# Antibody Fv design against a bacterial alkylhydroperoxidase

The target was a bacterial alkylhydroperoxidase, or possibly one domain of it, and the binder was an antibody Fv with a heavy and a light chain.

Target sequence: MRYRSFHERLIKAVTTTPGAAPESLRRAVLERTAAVPQPLTRYVDTVARHAYKVTDADVAGLKDAGYSDDAIFEITVAAAVGAAMHRLHRGMAALRGEEPD

Starting design: VH: DVQLQESGPSLVKPSQTLSLTCSVTGDSFDVDYLSWIRKFPGNRLEYMGYVAFTGRIVYNPSLKSRISITRDTSKNQYYLDLNSVTTEDTATYYCANGQQDYWGQGTLVTVSA VL: DIVLTQSPATLSVTPGNSVSLSCRASQSVEGVLHWYQQKSHESPRLLIKAVSDRASGIPSRFSGSGSGTDFTLSINSVETEDFGMYFCQQAFNGHGTFGGGTKLEIK

The two are predicted to dock like this:
């Protein structure tokens, strides 16, 4: 409850603020839905799961596919925020006494 | 690794509400959102809707007046309610994770007088 | 509504031969097109994600291609375990839509 307003504001800022990447795309990336297109699918998964493996070549590949620097930044933020919120959701479940398995 | 399993009645009478449960076991990082999908006789698939880990819900517009998807995070369970069913709702009902990498076994629900 | 039309409805093939299955969308799906296999008495299985990305554990004889509105699932050297139903799905619009399926059967 204390952090719910912050959580909602963060999602709103990432997914609904006007930007270079469409809002529907940023939401798909944040939630890691089936609507994430190529070539973003691998990049988004890497950011969400293994961010230390992101390389300059990965970013260059997205630029070659036509994504602007601003779009790539917004997509990267959405992927990272989605992963962080998923971990937070699991932590909040544990606080409420849920079994973590 | 994630496992999904549907449960609920196999027979529902017309005009009643069809209610199903999807139980999730294993680490939930791969369950970013939970989808409900059904297969009609004759092999037609229909995406019914999903609920994201954020709590955001998306419904198939053709079902929006009759469908409700909810969850209980303390039990790792997801629920499908479909109101006012007819024989045309007879189908095998599946739950699947958001990437559709993992599907439940499916449960056949027959709507019959 | 985005309509996905799969053709042919049924495809008969001798094991060892190669086949291509077609999925055509009524409007662009922006590369958000997935392929599933469903054998009798089994749940659907994701084969190809986002046009061409093979899902984990899918043999390399399966490949996907296409763009815009026209997409193809190719199976090189069909094996006996490959017979069953194949579905395409677009997830570009919110909830998504499935094609009507192609049945792959032994000749």
């Amino acid at each position: 409850m204390r952090y719910r307003s912050f959580h909602e504001r963060l999602i709103k800022a990432v997914t609904t603020t006007p930007g270079a990447a469409p809002e529907s795309l940023r939401r798909a990336v944040l939630e890691r839905t089936a609507a994430v297109p190529q070539p973003l699918t691998r990049y988004v998964d890497t950011v969400a799961r293994h961010a230390y493996k992101v390389t300059d070549a990965d970013v260059a590949g997205l630029k070659d596919a036509g994504y602007s620097d601003d779009a790539i930044f917004e997509i990267t933020v959405a992927a990272a925020v989605g992963a962080a919120m998923h971990r937070l959701h699991r932590g909040m479940a544990a606080l409420r006494g849920e079994e973590p398995d | 690794d994630v496992q999904l399993q549907e449960s609920g009645p196999s027979l529902v009478k017309p005009s009643q509400t069809l209610s199903l449960t999807c139980s999730v076991t294993g680490d939930s990082f791969d369950v970013d959102y939970l989808s409900w999908i059904r297969k009609f006789p004759g092999n037609r698939l229909e995406y019914m809707g999903y609920v994201a880990f954020t709590g955001r819900i998306v419904y198939n517009p053709s079902l929006k007046s009759r469908i409700s998807i909810t969850r209980d995070t303390s039990k790792n369970q997801y629920y499908l309610d479909l109101n006012s069913v007819t024989t045309e709702d007879t189908a095998t009902y599946y739950c699947a994770n958001g990437q559709q990498d993992y599907w439940g076994q499916g449960t056949l629900v027959t709507v019959s007088a | 509504d985005i309509v996905l039309t799969q053709s042919p409805a049924t495809l008969s093939v001798t094991p060892g031969n190669s086949v291509s299955l077609s999925c055509r969308a009524s409007q662009s799906v922006e590369g958000v097109l997935h392929w599933y296999q469903q054998k009798s008495h089994e749940s659907p299985r994701l084969l190809i994600k986002a046009v061409s990305d093979r899902a984990s554990g899918i043999p390399s004889r399966f490949s996907g291609s296409g763009s815009g509105t026209d997409f193809t699932l190719s199976i090189n050297s069909v094996e006996t375990e490959d017979f069953g139903m194949y579905f395409c799905q677009q997830a570009f619009n919110g909830h998504g839509t499935f094609g009507g399926g192609t049945k792959l059967e032994i000749k």

The site combined a largely looped stretch, from target E31 to Q38, with nearby helices bearing target R27, R49, H86, H89 and R90. In the starting design, heavy CDR-H1 and CDR-H2 faced the helices and the beginning of the loop, while the light chain covered target A34 to T41. Residues are numbered sequentially along each chain, not by an antibody scheme.

All structures were modelled, and every effect comes from comparing predicted interfaces, not from measurement.

## 1. Heavy R56S + light A91D

Heavy R56S + light A91D scored below the starting design. In CDR-H2, heavy R56 had formed a salt bridge with target E31 while lying against the like-charged target R27. Serine removed that possible repulsion but offered E31 only a hydrogen bond. In CDR-L3, light D91 touched target A34 as alanine had, placing a charge beside a methyl group. Either change could have been costly, and neither was kept.

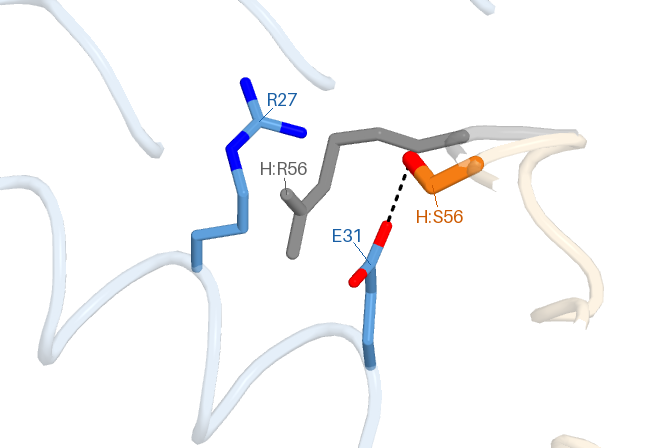
Heavy R56S near target R27 and E31, with the old side chain gray, the new one orange and target residues blue. Throughout, dashed lines are the polar contacts of just the one model drawn; a bond that most other predictions lack is treated as absent in the text.

## 2. Heavy S28R

Heavy S28R was predicted to be neutral. The CDR-H1 serine had rested against target R90 and hydrogen-bonded to it, whereas arginine merely brought another positive charge close. Elsewhere, heavy Y33 gained contact with target R32. The lack of a penalty suggested that the serine's hydrogen bond was dispensable. The starting design was retained.

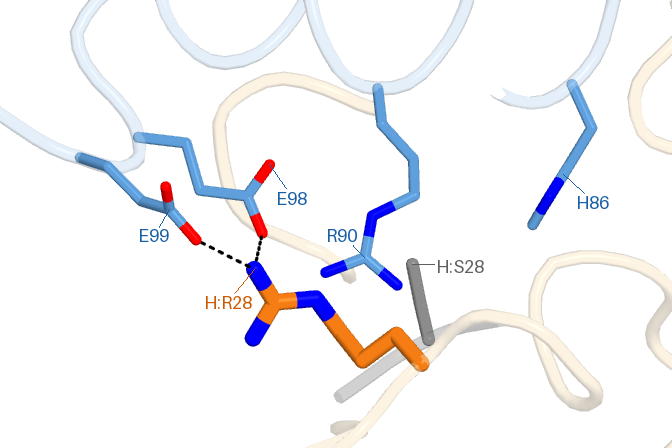
Heavy S28R with target H86, R90, E98 and E99.

## 3. Heavy S28F + light G96A

Heavy S28F + light G96A was predicted to be beneficial. Heavy F28 lay against target R90, and its backbone hydrogen-bonded to target H86. An aromatic ring can suit arginine's flat, charged end and its hydrocarbon stem. In the framework, heavy R71 reached target D101, and heavy S74 traded contact with target E98 for a hydrogen bond to the backbone of target G97.

Light position 96, in CDR-L3, had no persistent target contact before or after. An indirect effect on loop shape remained possible, so the gain could not be assigned to either substitution. Both were carried forward.

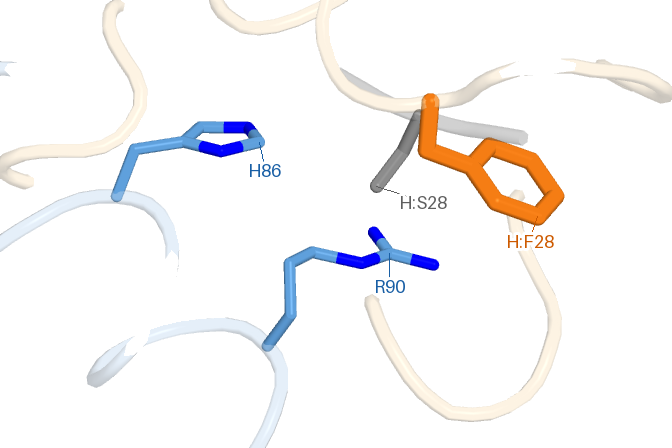
Heavy S28F beside target H86 and R90.

## 4. Heavy I57T

Heavy I57T scored below the best design so far. Neither side chain at this CDR-H2 position consistently touched the target. The model even gained a backbone hydrogen bond from heavy V31 to target H86 and a salt bridge from light D53 to target R42. The contacts did not explain the decline, and isoleucine stayed.

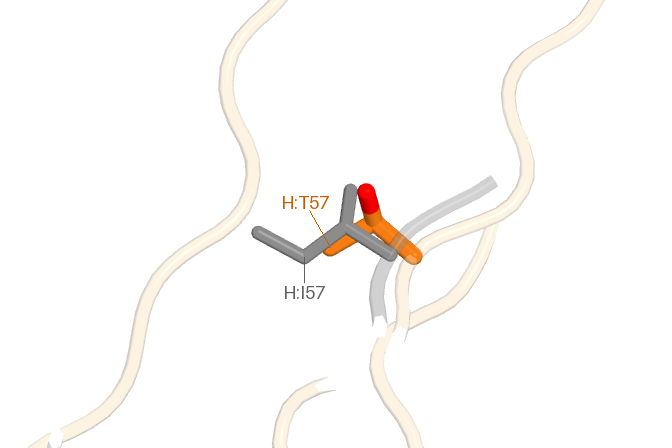
Heavy I57T, with no target residue near enough to be drawn.

## 5. Heavy Y50K

The prediction for heavy Y50K was deleterious. The CDR-H2 tyrosine had only grazed target E31. Lysine might have paired with that glutamate, but it made no lasting target contact, although light A50 gained a backbone hydrogen bond to target Q38. Tyrosine may have mattered more for supporting the binder's own loops than for touching the target, and it was retained.

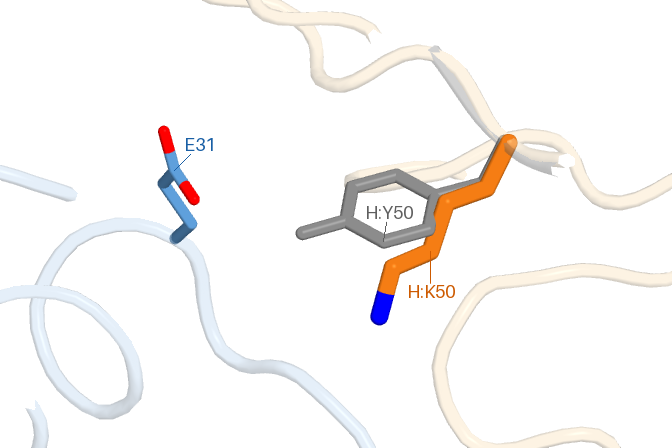
Heavy Y50K and target E31.

## 6. Heavy D27S + heavy Y50W

Together, heavy D27S + heavy Y50W were predicted to be damaging. In CDR-H1, heavy D27 had made marginal contact with target R49, which serine lost. The larger ring of heavy W50 reached target T33. Meanwhile, heavy F29 lost target A83, heavy R71 lost target D101, and heavy T73 lost its hydrogen bond to target H89. These scattered losses suggested a shifted fit, though its cause could not be isolated. Both substitutions were dropped.

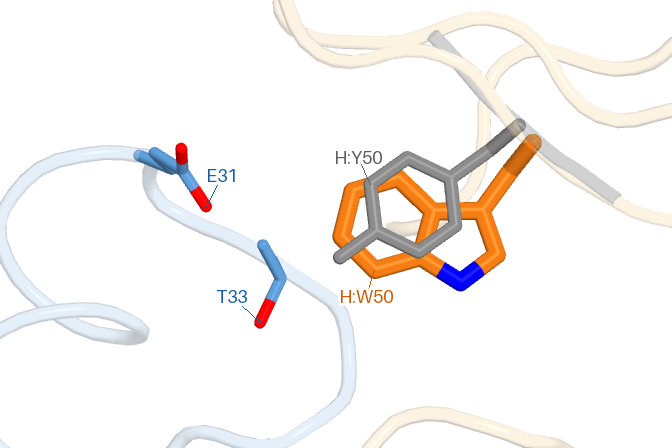
Heavy Y50W with target E31 and T33.

## 7. Heavy Y33S

Heavy Y33S scored above the best design so far. The CDR-H1 tyrosine had lain against target T33 and hydrogen-bonded to the backbone of target A34, while serine only brushed target E31. The gains came nearby: heavy D27 formed a salt bridge with target R49, and heavy F28 extended its contact to target H86 and R87.

Hydrogen bonds from heavy F29 to target R32 and from heavy T54 to target E31 disappeared. Even so, a small polar side chain may have let CDR-H1 settle better against the helices. The substitution was carried forward.

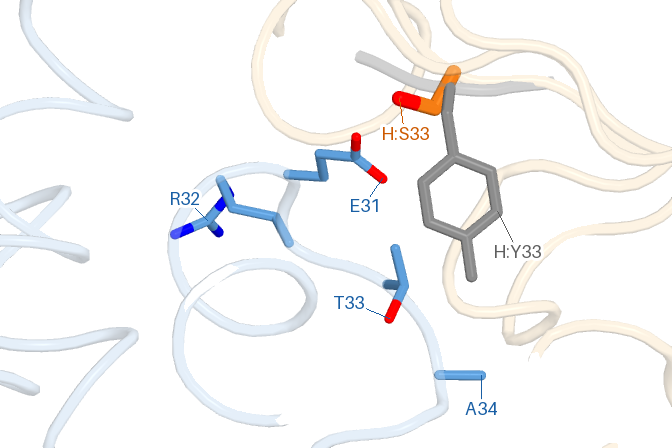
Heavy Y33S alongside target E31, R32, T33 and A34.

## 8. Heavy F29Y + heavy G98S

Heavy F29Y + heavy G98S was predicted to be tolerated, without a gain. Heavy F29 in CDR-H1 had nestled among target R32, R49, A83, H86 and R87. Tyrosine held much the same place, adding target A48 and losing R87. In CDR-H3, heavy G98 had skimmed target T33 and A34, and serine now hydrogen-bonded to the backbone of target R32 and A34.

The heavy D27 salt bridge and the contacts of heavy F28 with target H86 and R87 were lost, perhaps offsetting the new bonds. The pair was not adopted.

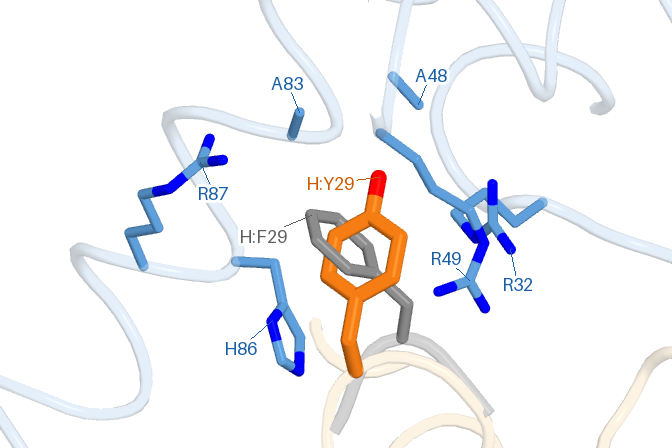
Heavy F29Y among target R32, A48, R49, A83, H86 and R87.

## 9. Heavy G98F

With heavy G98F, the design scored below the best design so far. The ring leaned on target T33 but made neither of the backbone bonds seen with serine. Hydrogen bonds appeared elsewhere, while heavy D27 and F28 lost the same contacts as in trial 8. This position against the target loop probably suited a small residue better, and glycine stayed.

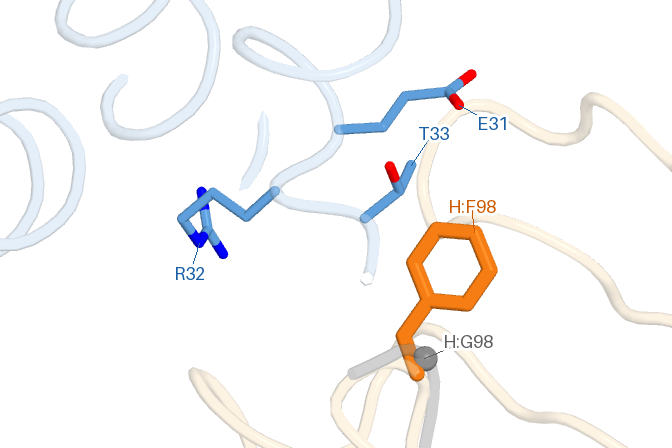
Heavy G98F next to target E31, R32 and T33.

## 10. Heavy F53L + light D53E

Heavy F53L + light D53E came out neutral in the prediction. In CDR-H2, heavy F53 had spanned target L30, E31, G82, M85, H86 and H89, of which the smaller leucine reached only the histidines. In CDR-L2, light E53 preserved aspartate's contact with target Q38 and its hydrogen bond to target T41. A new salt bridge from heavy D32 to target R32 may have helped compensate for the reduced packing. Neither substitution was kept.

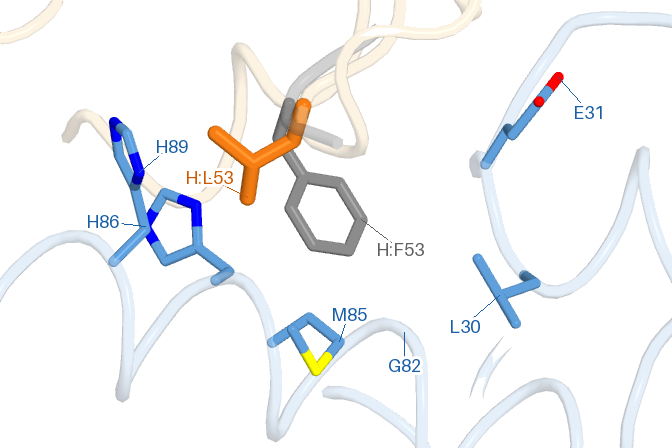
Heavy F53L with target L30, E31, G82, M85, H86 and H89.

## 11. Heavy S33G

Heavy S33G was predicted to be deleterious. Glycine lost serine's faint contact with target E31. Heavy D32 exchanged its salt bridge with target R90 for one with target R32, and heavy D27 lost its bridge to target R49. Since serine had also outperformed tyrosine, the position appeared to favor a small side chain over none, perhaps because glycine made CDR-H1 too flexible. Serine was retained.

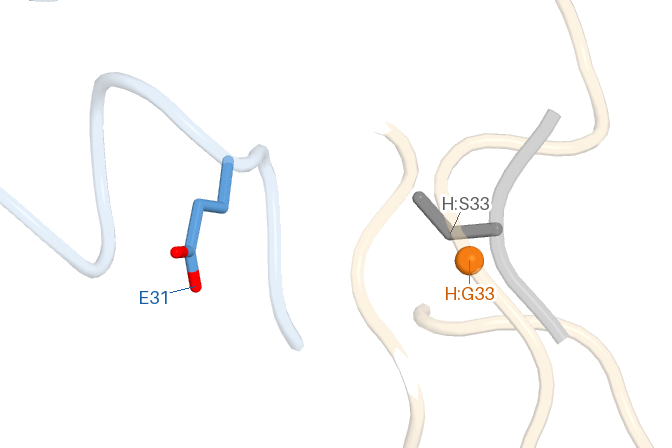
Heavy S33G near target E31.

## 12. Heavy F29L

Heavy F29L was predicted to be advantageous. Leucine kept phenylalanine's contacts with target R32, R49, A83 and H86, gave up target R87, and added a backbone hydrogen bond to R32. Heavy G98 gained a backbone-to-backbone bond with target A34, while heavy Q99 swapped its hydrogen bonds to the target loop for packing against T33. Leucine probably filled the hollow between loop and helices with a better fit than an aromatic ring. It was carried forward.

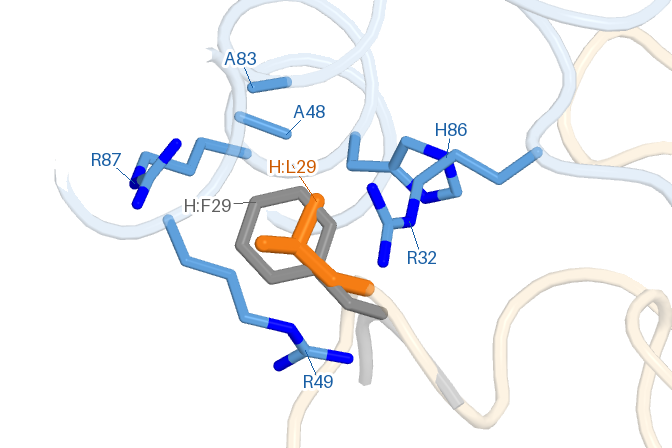
Heavy F29L surrounded by target R32, A48, R49, A83, H86 and R87.

## 13. Heavy L29T

Heavy L29T scored far below the best design so far. Threonine held none of leucine's contacts with target R32, R49, A83 or H86. The heavy D27 salt bridge also went, as did links from heavy D32 and T73 to target H89. Leucine, phenylalanine and tyrosine had all occupied this hollow, so threonine was likely too short and polar to anchor the loop there. Leucine stayed.

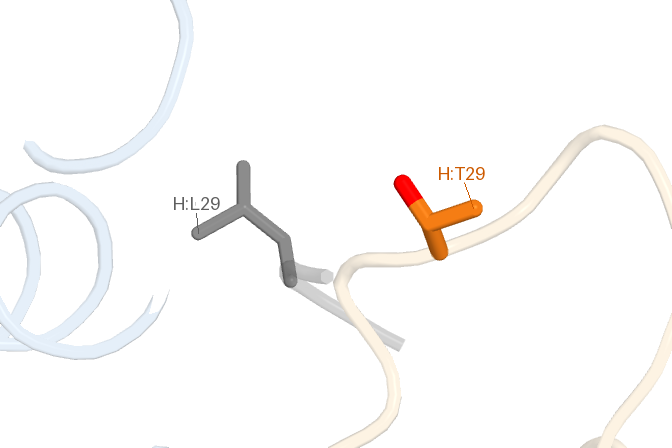
Heavy L29T, with the old binder laid onto the new pose and no target residue close enough to be drawn.

## 14. Light A50N + light A91I

The pair light A50N + light A91I was predicted to be damaging. In CDR-L2, light A50 had touched target P37 and Q38, but asparagine kept only P37, and nearby light D53 lost its hydrogen bond to target T41. Light I91 added target A35 to the existing contact with A34. A polar amide may have suited this largely nonpolar stretch poorly, or isoleucine may have crowded it. Both were discarded.

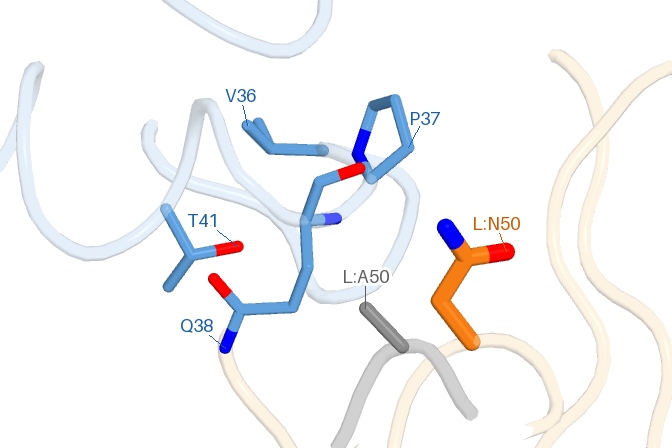
Light A50N beside target V36, P37, Q38 and T41.

## 15. Heavy V31T + light A50M

Heavy V31T + light A50M scored level with the best design so far. In CDR-H1, threonine, like valine, just reached target R90. Light M50 left target Q38 and lay along target A35, V36 and P37, a reasonable setting for a flexible hydrophobic chain. Light K49 gained hydrogen bonds to target V36 and T41, but heavy L29 lost target A83 and heavy D32 lost target H89. The changes seemed to balance, and the pair was not adopted.

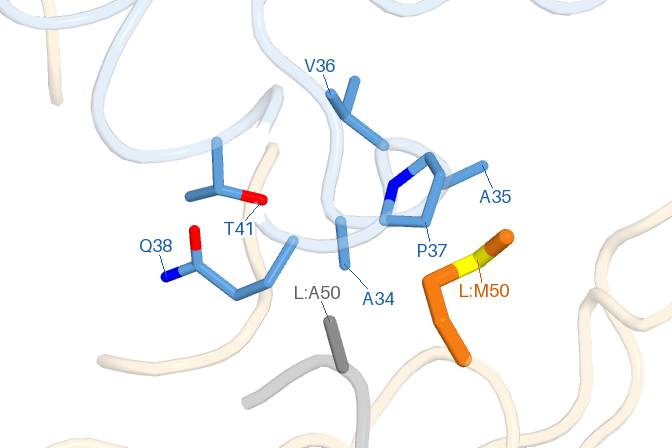
Light A50M along target A34, A35, V36, P37, Q38 and T41.

## Final design

The overall best came from trial 12 and carried heavy S28F + heavy F29L + heavy Y33S + light G96A. It scored far above the start, and its interface was predicted with confidence.

Final sequence: VH: DVQLQESGPSLVKPSQTLSLTCSVTGDFLDVDSLSWIRKFPGNRLEYMGYVAFTGRIVYNPSLKSRISITRDTSKNQYYLDLNSVTTEDTATYYCANGQQDYWGQGTLVTVSA VL: DIVLTQSPATLSVTPGNSVSLSCRASQSVEGVLHWYQQKSHESPRLLIKAVSDRASGIPSRFSGSGSGTDFTLSINSVETEDFGMYFCQQAFNGHATFGGGTKLEIK

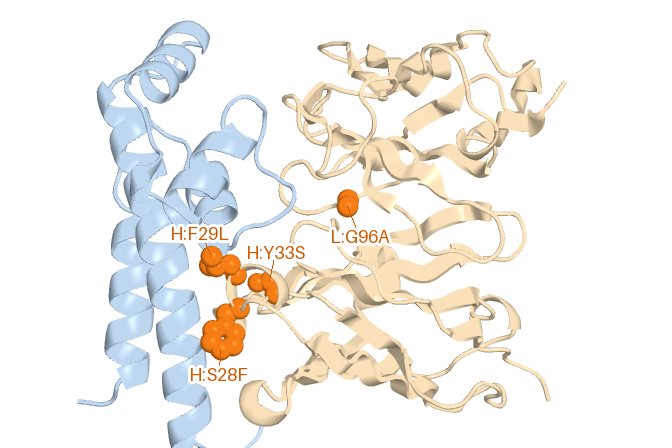
The whole final complex, with the target pale blue, the binder pale orange and side chains differing from the start as orange spheres.

## What the predictions favored

The clearest preference was for a sizeable hydrophobic side chain at heavy 29, among target R32, R49, A83 and H86, with leucine best. Serine was favored at heavy 33. Phenylalanine at heavy 28 appeared to suit target R90, although it was only tested alongside light G96A.

Charge pairing surrounded this core in the final model: heavy D27 and D30 with target R49, heavy D32 with target R90, heavy R56 with target E31, and light D53 with target R42. Heavy F53 supplied broad nonpolar contact, and framework residues heavy R71 and T73 held target D101 and H89. Small residues at heavy 98 and light 91 fitted against the target loop, while light 50 accepted alanine or, in a paired trial, methionine.

The predictions argued most strongly against threonine at heavy 29. They also disfavored glycine or tyrosine at heavy 33, phenylalanine at heavy 98, lysine at heavy 50 and threonine at heavy 57. Heavy R56S, D27S and Y50W, and light A50N, A91D and A91I, scored lower only as members of pairs, so their individual effects remained uncertain.